The target is a transcriptional regulator from Moraxella.

Target sequence: MSQRKAIFDYLMTGQTLDNQKAYKLFNMFCLPQRVSDLRLIYGIPVQSCLINLPNGKRFSSYWLERDYIAKVKAGEIESVWGANLATP

Starting antibody Fv (VH and VL, each numbered sequentially): VH: EVQLVESGGGLVQPGGSLRLSCAASGFTFSEYIMNWVRQAPGKGLEWVANIHVDDDDKYYVDSVRGRFTISRDNAKNSLYLQMNSLRAEDTAVYYCARNFRGKGHPQLPVFGYWGQGTLVTVSS VL: DIQMTQSPSTLSASVGDRVTITCRASQSINKFLAWYQQKPRKAPKLLIYKASNLQSGVPSRFSGSGSGTEFTLTISSLQPDDFATYYCQQHRGLPLTFGGGTKVEIK

Predicted complex (target, then binder):
Amino acid sequence: MSQRKAIFDYLMTGQTLDNQKAYKLFNMFCLPQRVSDLRLIYGIPVQSCLINLPNGKRFSSYWLERDYIAKVKAGEIESVWGANLATP
Amino acid sequence: EVQLVESGGGLVQPGGSLRLSCAASGFTFSEYIMNWVRQAPGKGLEWVANIHVDDDDKYYVDSVRGRFTISRDNAKNSLYLQMNSLRAEDTAVYYCARNFRGKGHPQLPVFGYWGQGTLVTVSS
Amino acid sequence: DIQMTQSPSTLSASVGDRVTITCRASQSINKFLAWYQQKPRKAPKLLIYKASNLQSGVPSRFSGSGSGTEFTLTISSLQPDDFATYYCQQHRGLPLTFGGGTKVEIK
């Protein structure tokens, strides 16, 4: 399973992803590049924002919109992995 | 102009190997999911394999899994199919095909561009 | 795997006839079905994707309809260039699968 598909499948659960989670879950070090691949090559509308912590640290958080997820699950939107996607 | 040109077909004995190539031009090869589709003489079409934008993301029809390897070289704009342990039922014309992409749309596993095909014959 | 069944396998028609070809899926594929035209010794040519979207450069006499499990390709007035074999292909799930083909012949 590719890193791009692993990220897509995770985001389809409705959960957010950041660099720390990507490392823990997928041993992945290049989440921003993989999100760029999803956006630019695969046309998947991954959302993001910069999160500012009280200690002055910042990180990017990524997600898919609930409406998009629902449409993919309903078969209204075909994803690049839609040919592999047997999502009920 | 998008062009896909297959090569490497020929006659091979059962259990033998062949490597097919597909030379791509007229588009940004590294951005496209590429496919192999085959057609046995006088028969219908069968999707064989695809490869996403790198070698980490590959999918195969069950009948070739473990015997065929799809790969790509983006620097050479080339798609490959290494076929091992060939069987008589692998006899077909093999086409290189590119996923369709409409303007402003994601790629679809629909084949808008095809090569001319290369014939593979597996026979004693 | 999603099995695609085309009917008829062969169809005889005259220039000017309305031709309808049917494709059925073994399970719902929503609207994710493509149609191809293939002439002897040539690669297939994409006609329609997502059941009803006409590919650029395809004559308007071709149309597609259907969703779920049953789909049709219609040629409203058959032209000499349309004598060929037609294939449907589901693009809902891997492995991608094609129908068995419908050969449209001169009556």

All structures and changes in binding described here are computed, and none has been checked by experiment.

## Design 1: VH I33L/VL F32H

In the starting design, VH I33 (CDR-H1) rests against target V80, and VL F32 (CDR-L1) against target G75 and E78. Replacing them with leucine and histidine leaves predicted affinity essentially unchanged, so the starting design remains the current lead. L33 still meets V80, while H32 lies against E78 and hydrogen-bonds to it and the G75 backbone. These polar contacts may merely offset the loss of hydrophobic surface.

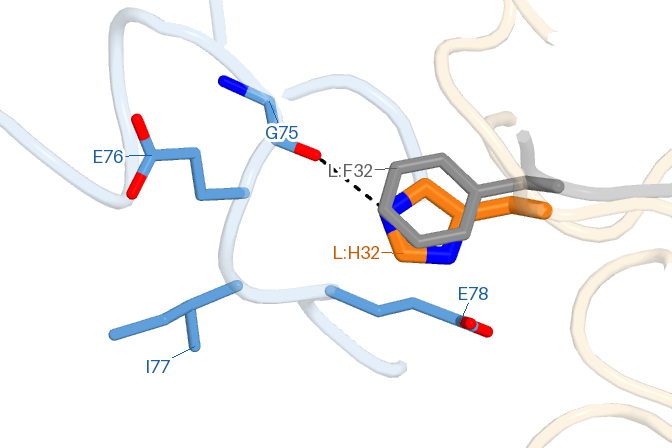
VL F32H near target G75 and E78, with the old side chain gray, the new one orange and target residues blue. Dashes in these pictures mark polar contacts in a single prediction; the text counts only contacts that most of the models share.

## Design 2: VH P109R/VL L94F

VH P109 (CDR-H3) contacts target E78, and VL L94 (CDR-L3) grazes target N84. Predicted affinity is lower with arginine and phenylalanine here, and the pair is dropped. The complex cannot be modelled reliably, leaving the cause unclear, but a positive charge near E78 is not automatically enough.

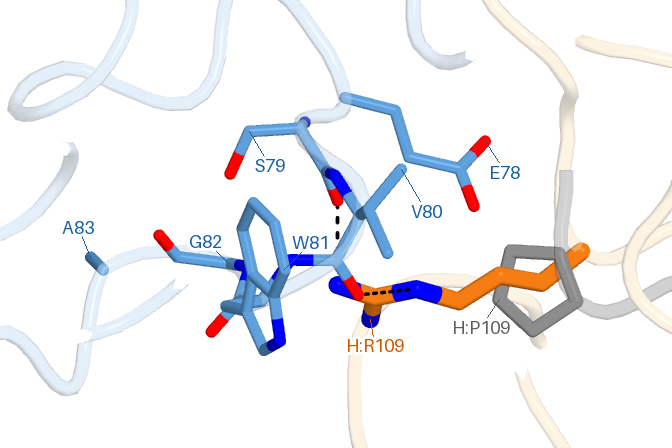
VH P109R beside target E78 through A83.

## Design 3: VH E31Y/VL R92N

VH E31 (CDR-H1) brushes target I41, while VL R92 (CDR-L3) forms a backbone-to-backbone hydrogen bond with target A83. The calculation strongly disfavors these replacements, and neither is kept. No dependable binding mode emerges. Asparagine could make the same backbone bond, so the original contacts do not explain the loss.

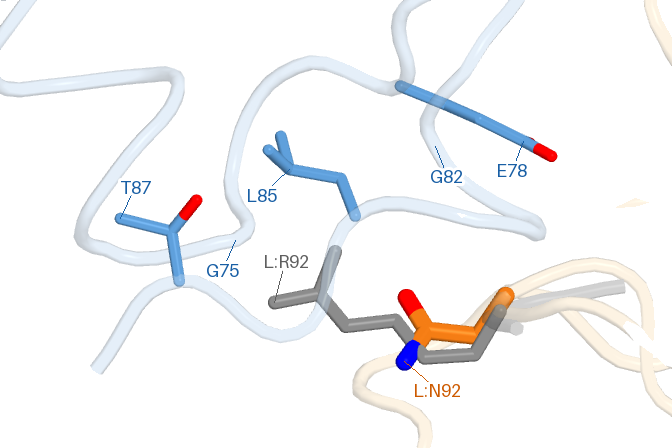
VL R92N, overlaid on the earlier design's pose, near target E78, G82 and L85.

## Design 4: VH V53E/VL R92L

VH V53 (CDR-H2) sits against target I41, and VL R92 bonds to the target A83 backbone. This pair is predicted to weaken binding greatly and is discarded. The new contacts are uncertain. A charged glutamate may suit hydrophobic I41 poorly, although losing R92 could also be responsible.

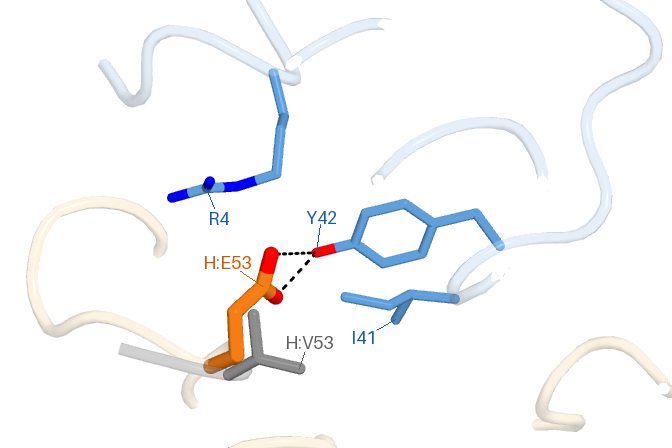
VH V53E with target R4, I41 and Y42.

## Design 5: VH Y59L/P109F

VH Y59 (CDR-H2) lies against target W81, and VH P109 against target E78. Predicted affinity is much lower, so the current lead stands. The model offers no trustworthy arrangement, but leucine plausibly gives up aromatic packing with W81, and phenylalanine brings nonpolar bulk to an acidic residue.

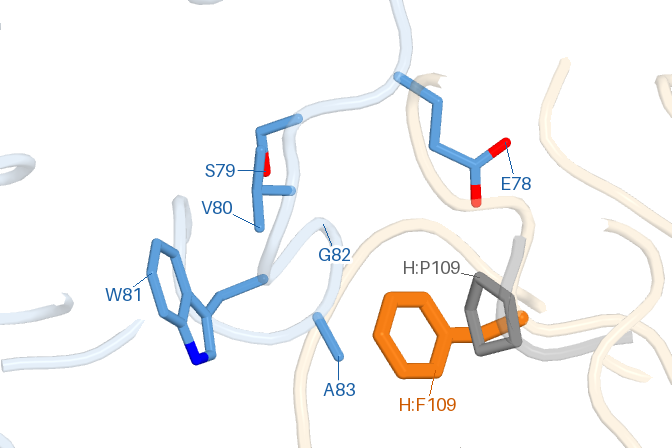
VH P109F alongside target E78 through A83.

## Design 6: VL F32V/H91Y

Both original residues contact target E78: VL F32 also covers target G75, and VL H91 (CDR-L3) supplies a hydrogen bond. The design is strongly disfavored by the calculation and set aside. Its placement is unresolved. Valine may be too small to replace the ring, and tyrosine too long to reproduce histidine's bond.

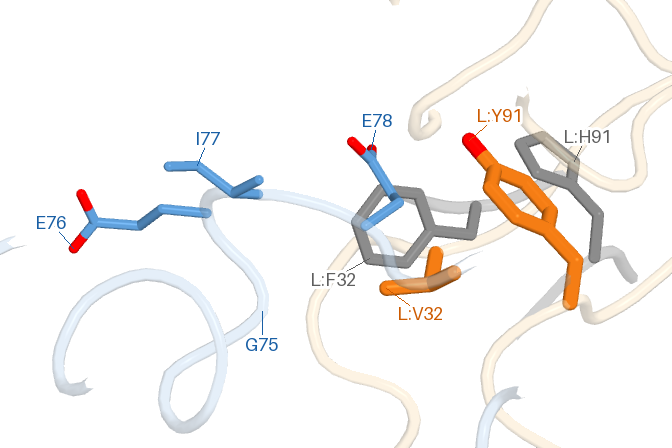
VL F32V/H91Y around target G75 through E78.

## Design 7: VL G93V/L94S

In CDR-L3, VL G93 lightly touches target G82, A83 and N84, and VL L94 just reaches N84. Predicted affinity hardly moves, and the current lead is retained. V93 only skims A83 and N84, while S94 has no persistent contact. This edge of the interface appears to contribute little in this pose.

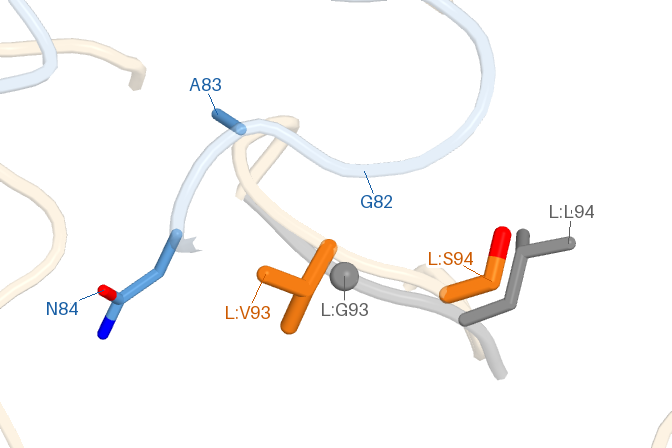
VL G93V/L94S facing target G82, A83 and N84.

## Design 8: VH P109K/VL N30F

VH P109 contacts target E78, and VL N30 (CDR-L1) hydrogen-bonds to the target G75 backbone. Predicted affinity is higher with lysine and phenylalanine, and this design becomes the current lead.

K109 forms a salt bridge and a backbone hydrogen bond with target E78, and also bonds to the target S79 backbone. Unlike proline, lysine offers both a backbone NH and a charged tip. F30 trades its predecessor's hydrogen bond for packing against target A74 and G75, whose small size probably lets a ring approach closely.

The pose also shifts. VH K103 and G104 engage target I41, VH Q107 takes over from VH I33 at target V80, and VH R101 loses its bond to the target L40 backbone. Neither replacement can be credited alone.

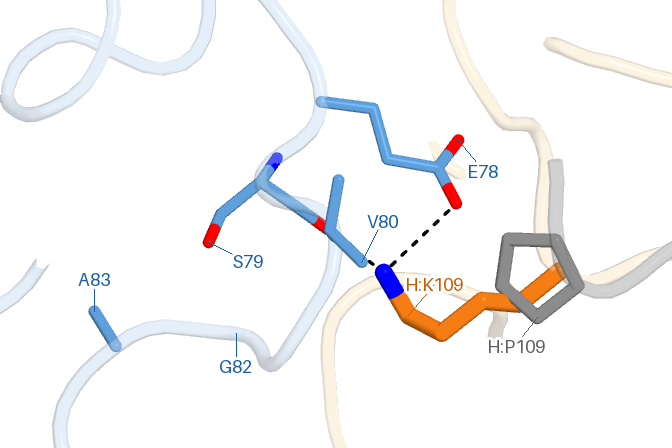
VH P109K with target E78, S79 and V80.

## Design 9: VH H52I/VL H91Y

VH H52 (CDR-H2) contacts target Y42 and W81 and hydrogen-bonds to Y42, while VL H91 bonds to target E78. Replacing both histidines is predicted to weaken binding sharply, and both are retained. No reliable structure results. Isoleucine cannot make the side-chain bond to Y42, and H91Y again accompanies a large loss, suggesting that compact polar rings suit these sites.

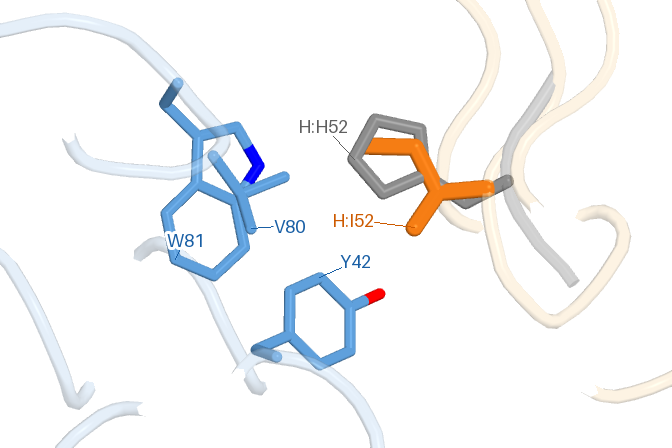
VH H52I near target Y42, V80 and W81.

## Design 10: VH L108H/VL F32S

VH L108 (CDR-H3) rests on target E78, and VL F32 spans target G75 and E78. The calculation disfavors this pair, leaving the current lead in place. H108 keeps the packing and adds a hydrogen bond to E78, and VL K50 gains one to the target E76 backbone, but S32 scarcely reaches E78. Lost ring packing probably outweighs the new bonds, consistent with the histidine and valine designs at VL 32.

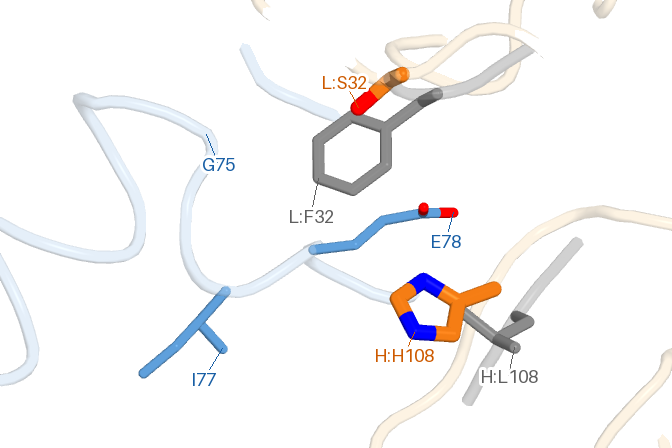
VH L108H/VL F32S around target G75, I77 and E78.

## Design 11: VH D57T/L108F

VH D57 (CDR-H2) contacts and hydrogen-bonds to target S2, while VH L108 lies against target E78. Predicted affinity is far lower, and the replacements are dropped. The binding geometry is uncertain. Threonine removes a negative charge near target R4, and phenylalanine may crowd E78.

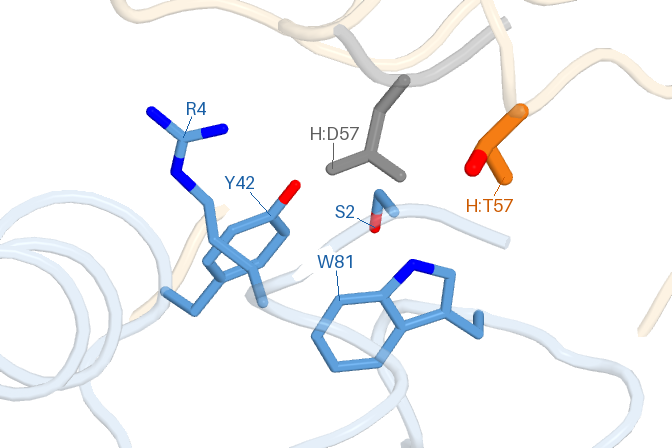
VH D57T with target S2, R4, Y42 and W81.

## Design 12: VH Q107M/VL R92F

In the current lead, VH Q107 (CDR-H3) contacts target V80, and VL R92 rests against target A83. These more hydrophobic replacements are strongly disfavored by the calculation and are not adopted. Without a dependable model the cause is unclear, though R92 has now been lost in three unfavorable designs.

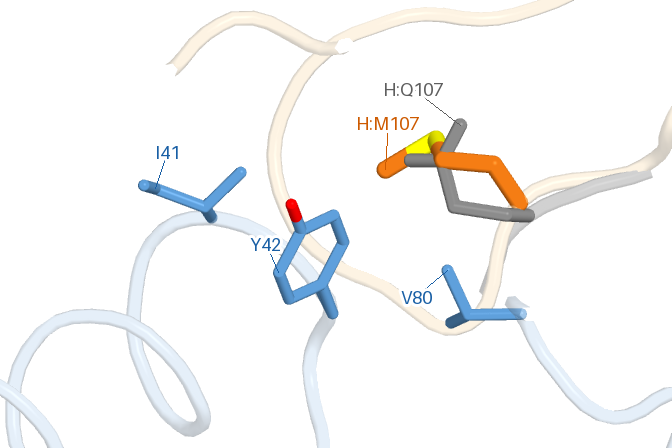
VH Q107M, overlaid on the earlier design's pose, near target I41, Y42 and V80.

## Design 13: VH P106R/VL L94Y

VH P106 (CDR-H3) only grazes target Y42, and VL L94 now just reaches target W81. The pair is predicted to strengthen binding greatly and becomes the current lead.

R106 lies against target I77, probably using its long aliphatic stem, and Y94 packs against W81. Elsewhere, VH I33 meets target Y42, VH V53 meets target R4, and VH R101 bonds to the target I41 backbone. VH K103 and G104 release I41, and VH Q107 leaves target V80.

Turning marginal contacts into substantial ones may explain the gain, though the replacements cannot be separated. The earlier L94F had a different partner replacement and preceded the shift toward W81.

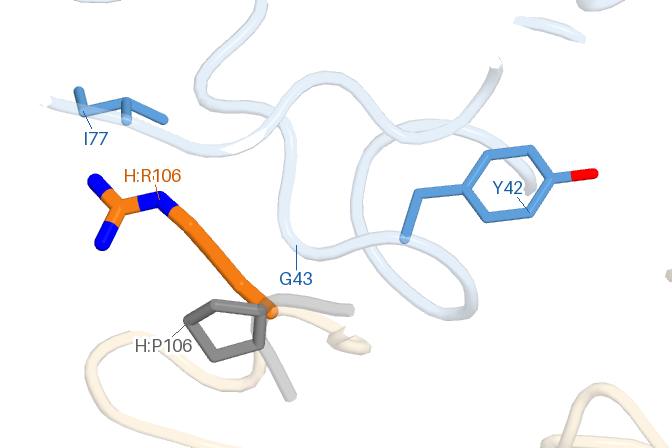
VH P106R with target Y42, G43 and I77.

## Design 14: VH K109R/VL F30Y

VH K109 binds target E78 and the S79 backbone, and VL F30 covers target A74 and G75. Predicted affinity is much lower after these conservative replacements, and neither is kept. R109 preserves the lysine's contacts and adds a bond to the target V80 backbone, and Y30 packs as F30 did. VH Y59 loses a hydrogen bond to target W81, but the contacts do not readily explain so large a drop.

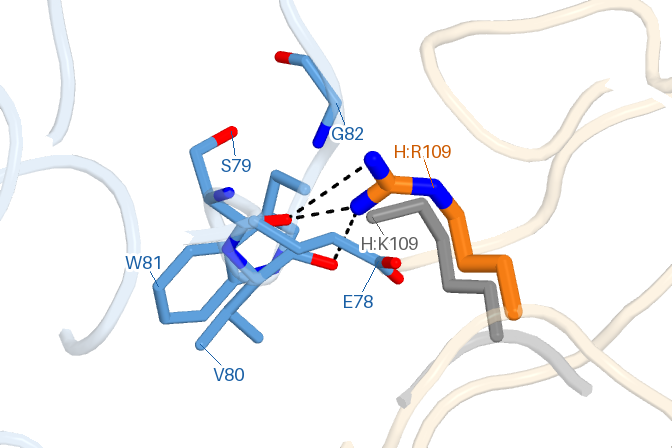
VH K109R beside target E78 through G82.

## Design 15: VH Y59M/K109M

VH Y59 contacts and hydrogen-bonds to target W81, while VH K109 forms the salt bridge with target E78. Methionine at both positions is predicted to weaken binding severely, so the current lead stands. The complex is poorly defined, but methionine can supply neither tyrosine's ring and hydroxyl nor lysine's charge.

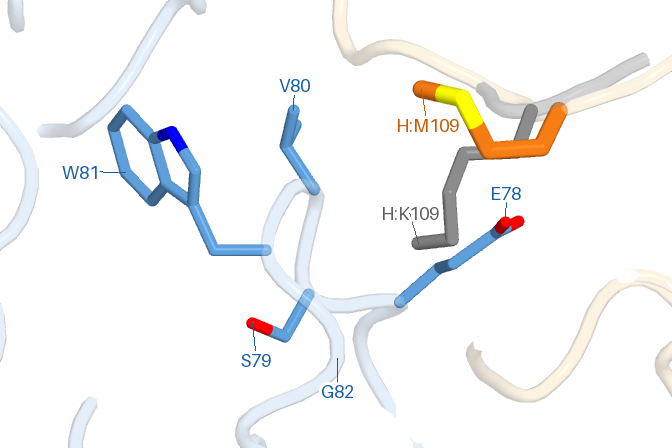
VH K109M beside target E78 through G82.

## Final design and target preferences

Design 13 is best overall, carrying VH P106R/P109K and VL N30F/L94Y. Its predicted affinity is much higher than that of the starting design, and its interface is modelled with moderate confidence.

Final sequence: VH: EVQLVESGGGLVQPGGSLRLSCAASGFTFSEYIMNWVRQAPGKGLEWVANIHVDDDDKYYVDSVRGRFTISRDNAKNSLYLQMNSLRAEDTAVYYCARNFRGKGHRQLKVFGYWGQGTLVTVSS VL: DIQMTQSPSTLSASVGDRVTITCRASQSIFKFLAWYQQKPRKAPKLLIYKASNLQSGVPSRFSGSGSGTEFTLTISSLQPDDFATYYCQQHRGYPLTFGGGTKVEIK

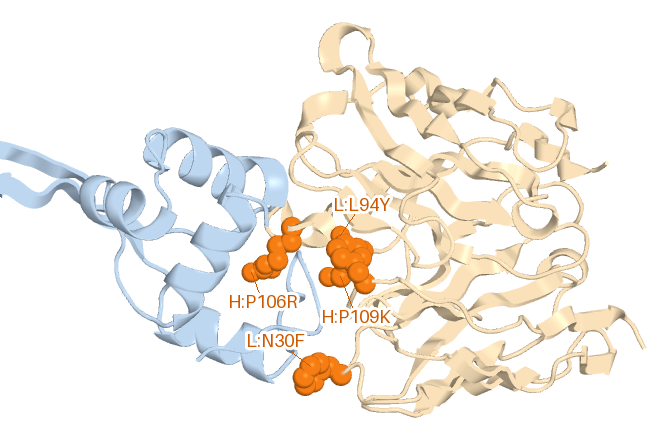
The final complex, with the target pale blue, the binder pale orange and side chains that differ from the start as orange spheres.

The predictions favor surrounding target E78 with a lysine salt bridge from VH 109, a histidine hydrogen bond from VL 91, and packing from VH L108 and a ring at VL 32. They favor aromatic partners for target W81 (VH H52 and Y59, VL Y94), with H52 also bonding to target Y42. Phenylalanine at VL 30 covers target A74 and G75, and arginine at VH 106 reaches target I77. VH I33 and V53 provide hydrophobic contact around target I41 and Y42, while acidic VH D54 and D57 pair with target R4.

The calculations disfavor designs that shrink VL 32, replace either interface histidine, remove VH Y59 or VL R92, or put arginine or a large nonpolar residue at VH 109. Extra hydrogen bonds alone do not ensure higher predicted affinity. Because every replacement was made in a pair, these preferences for individual positions remain inferences.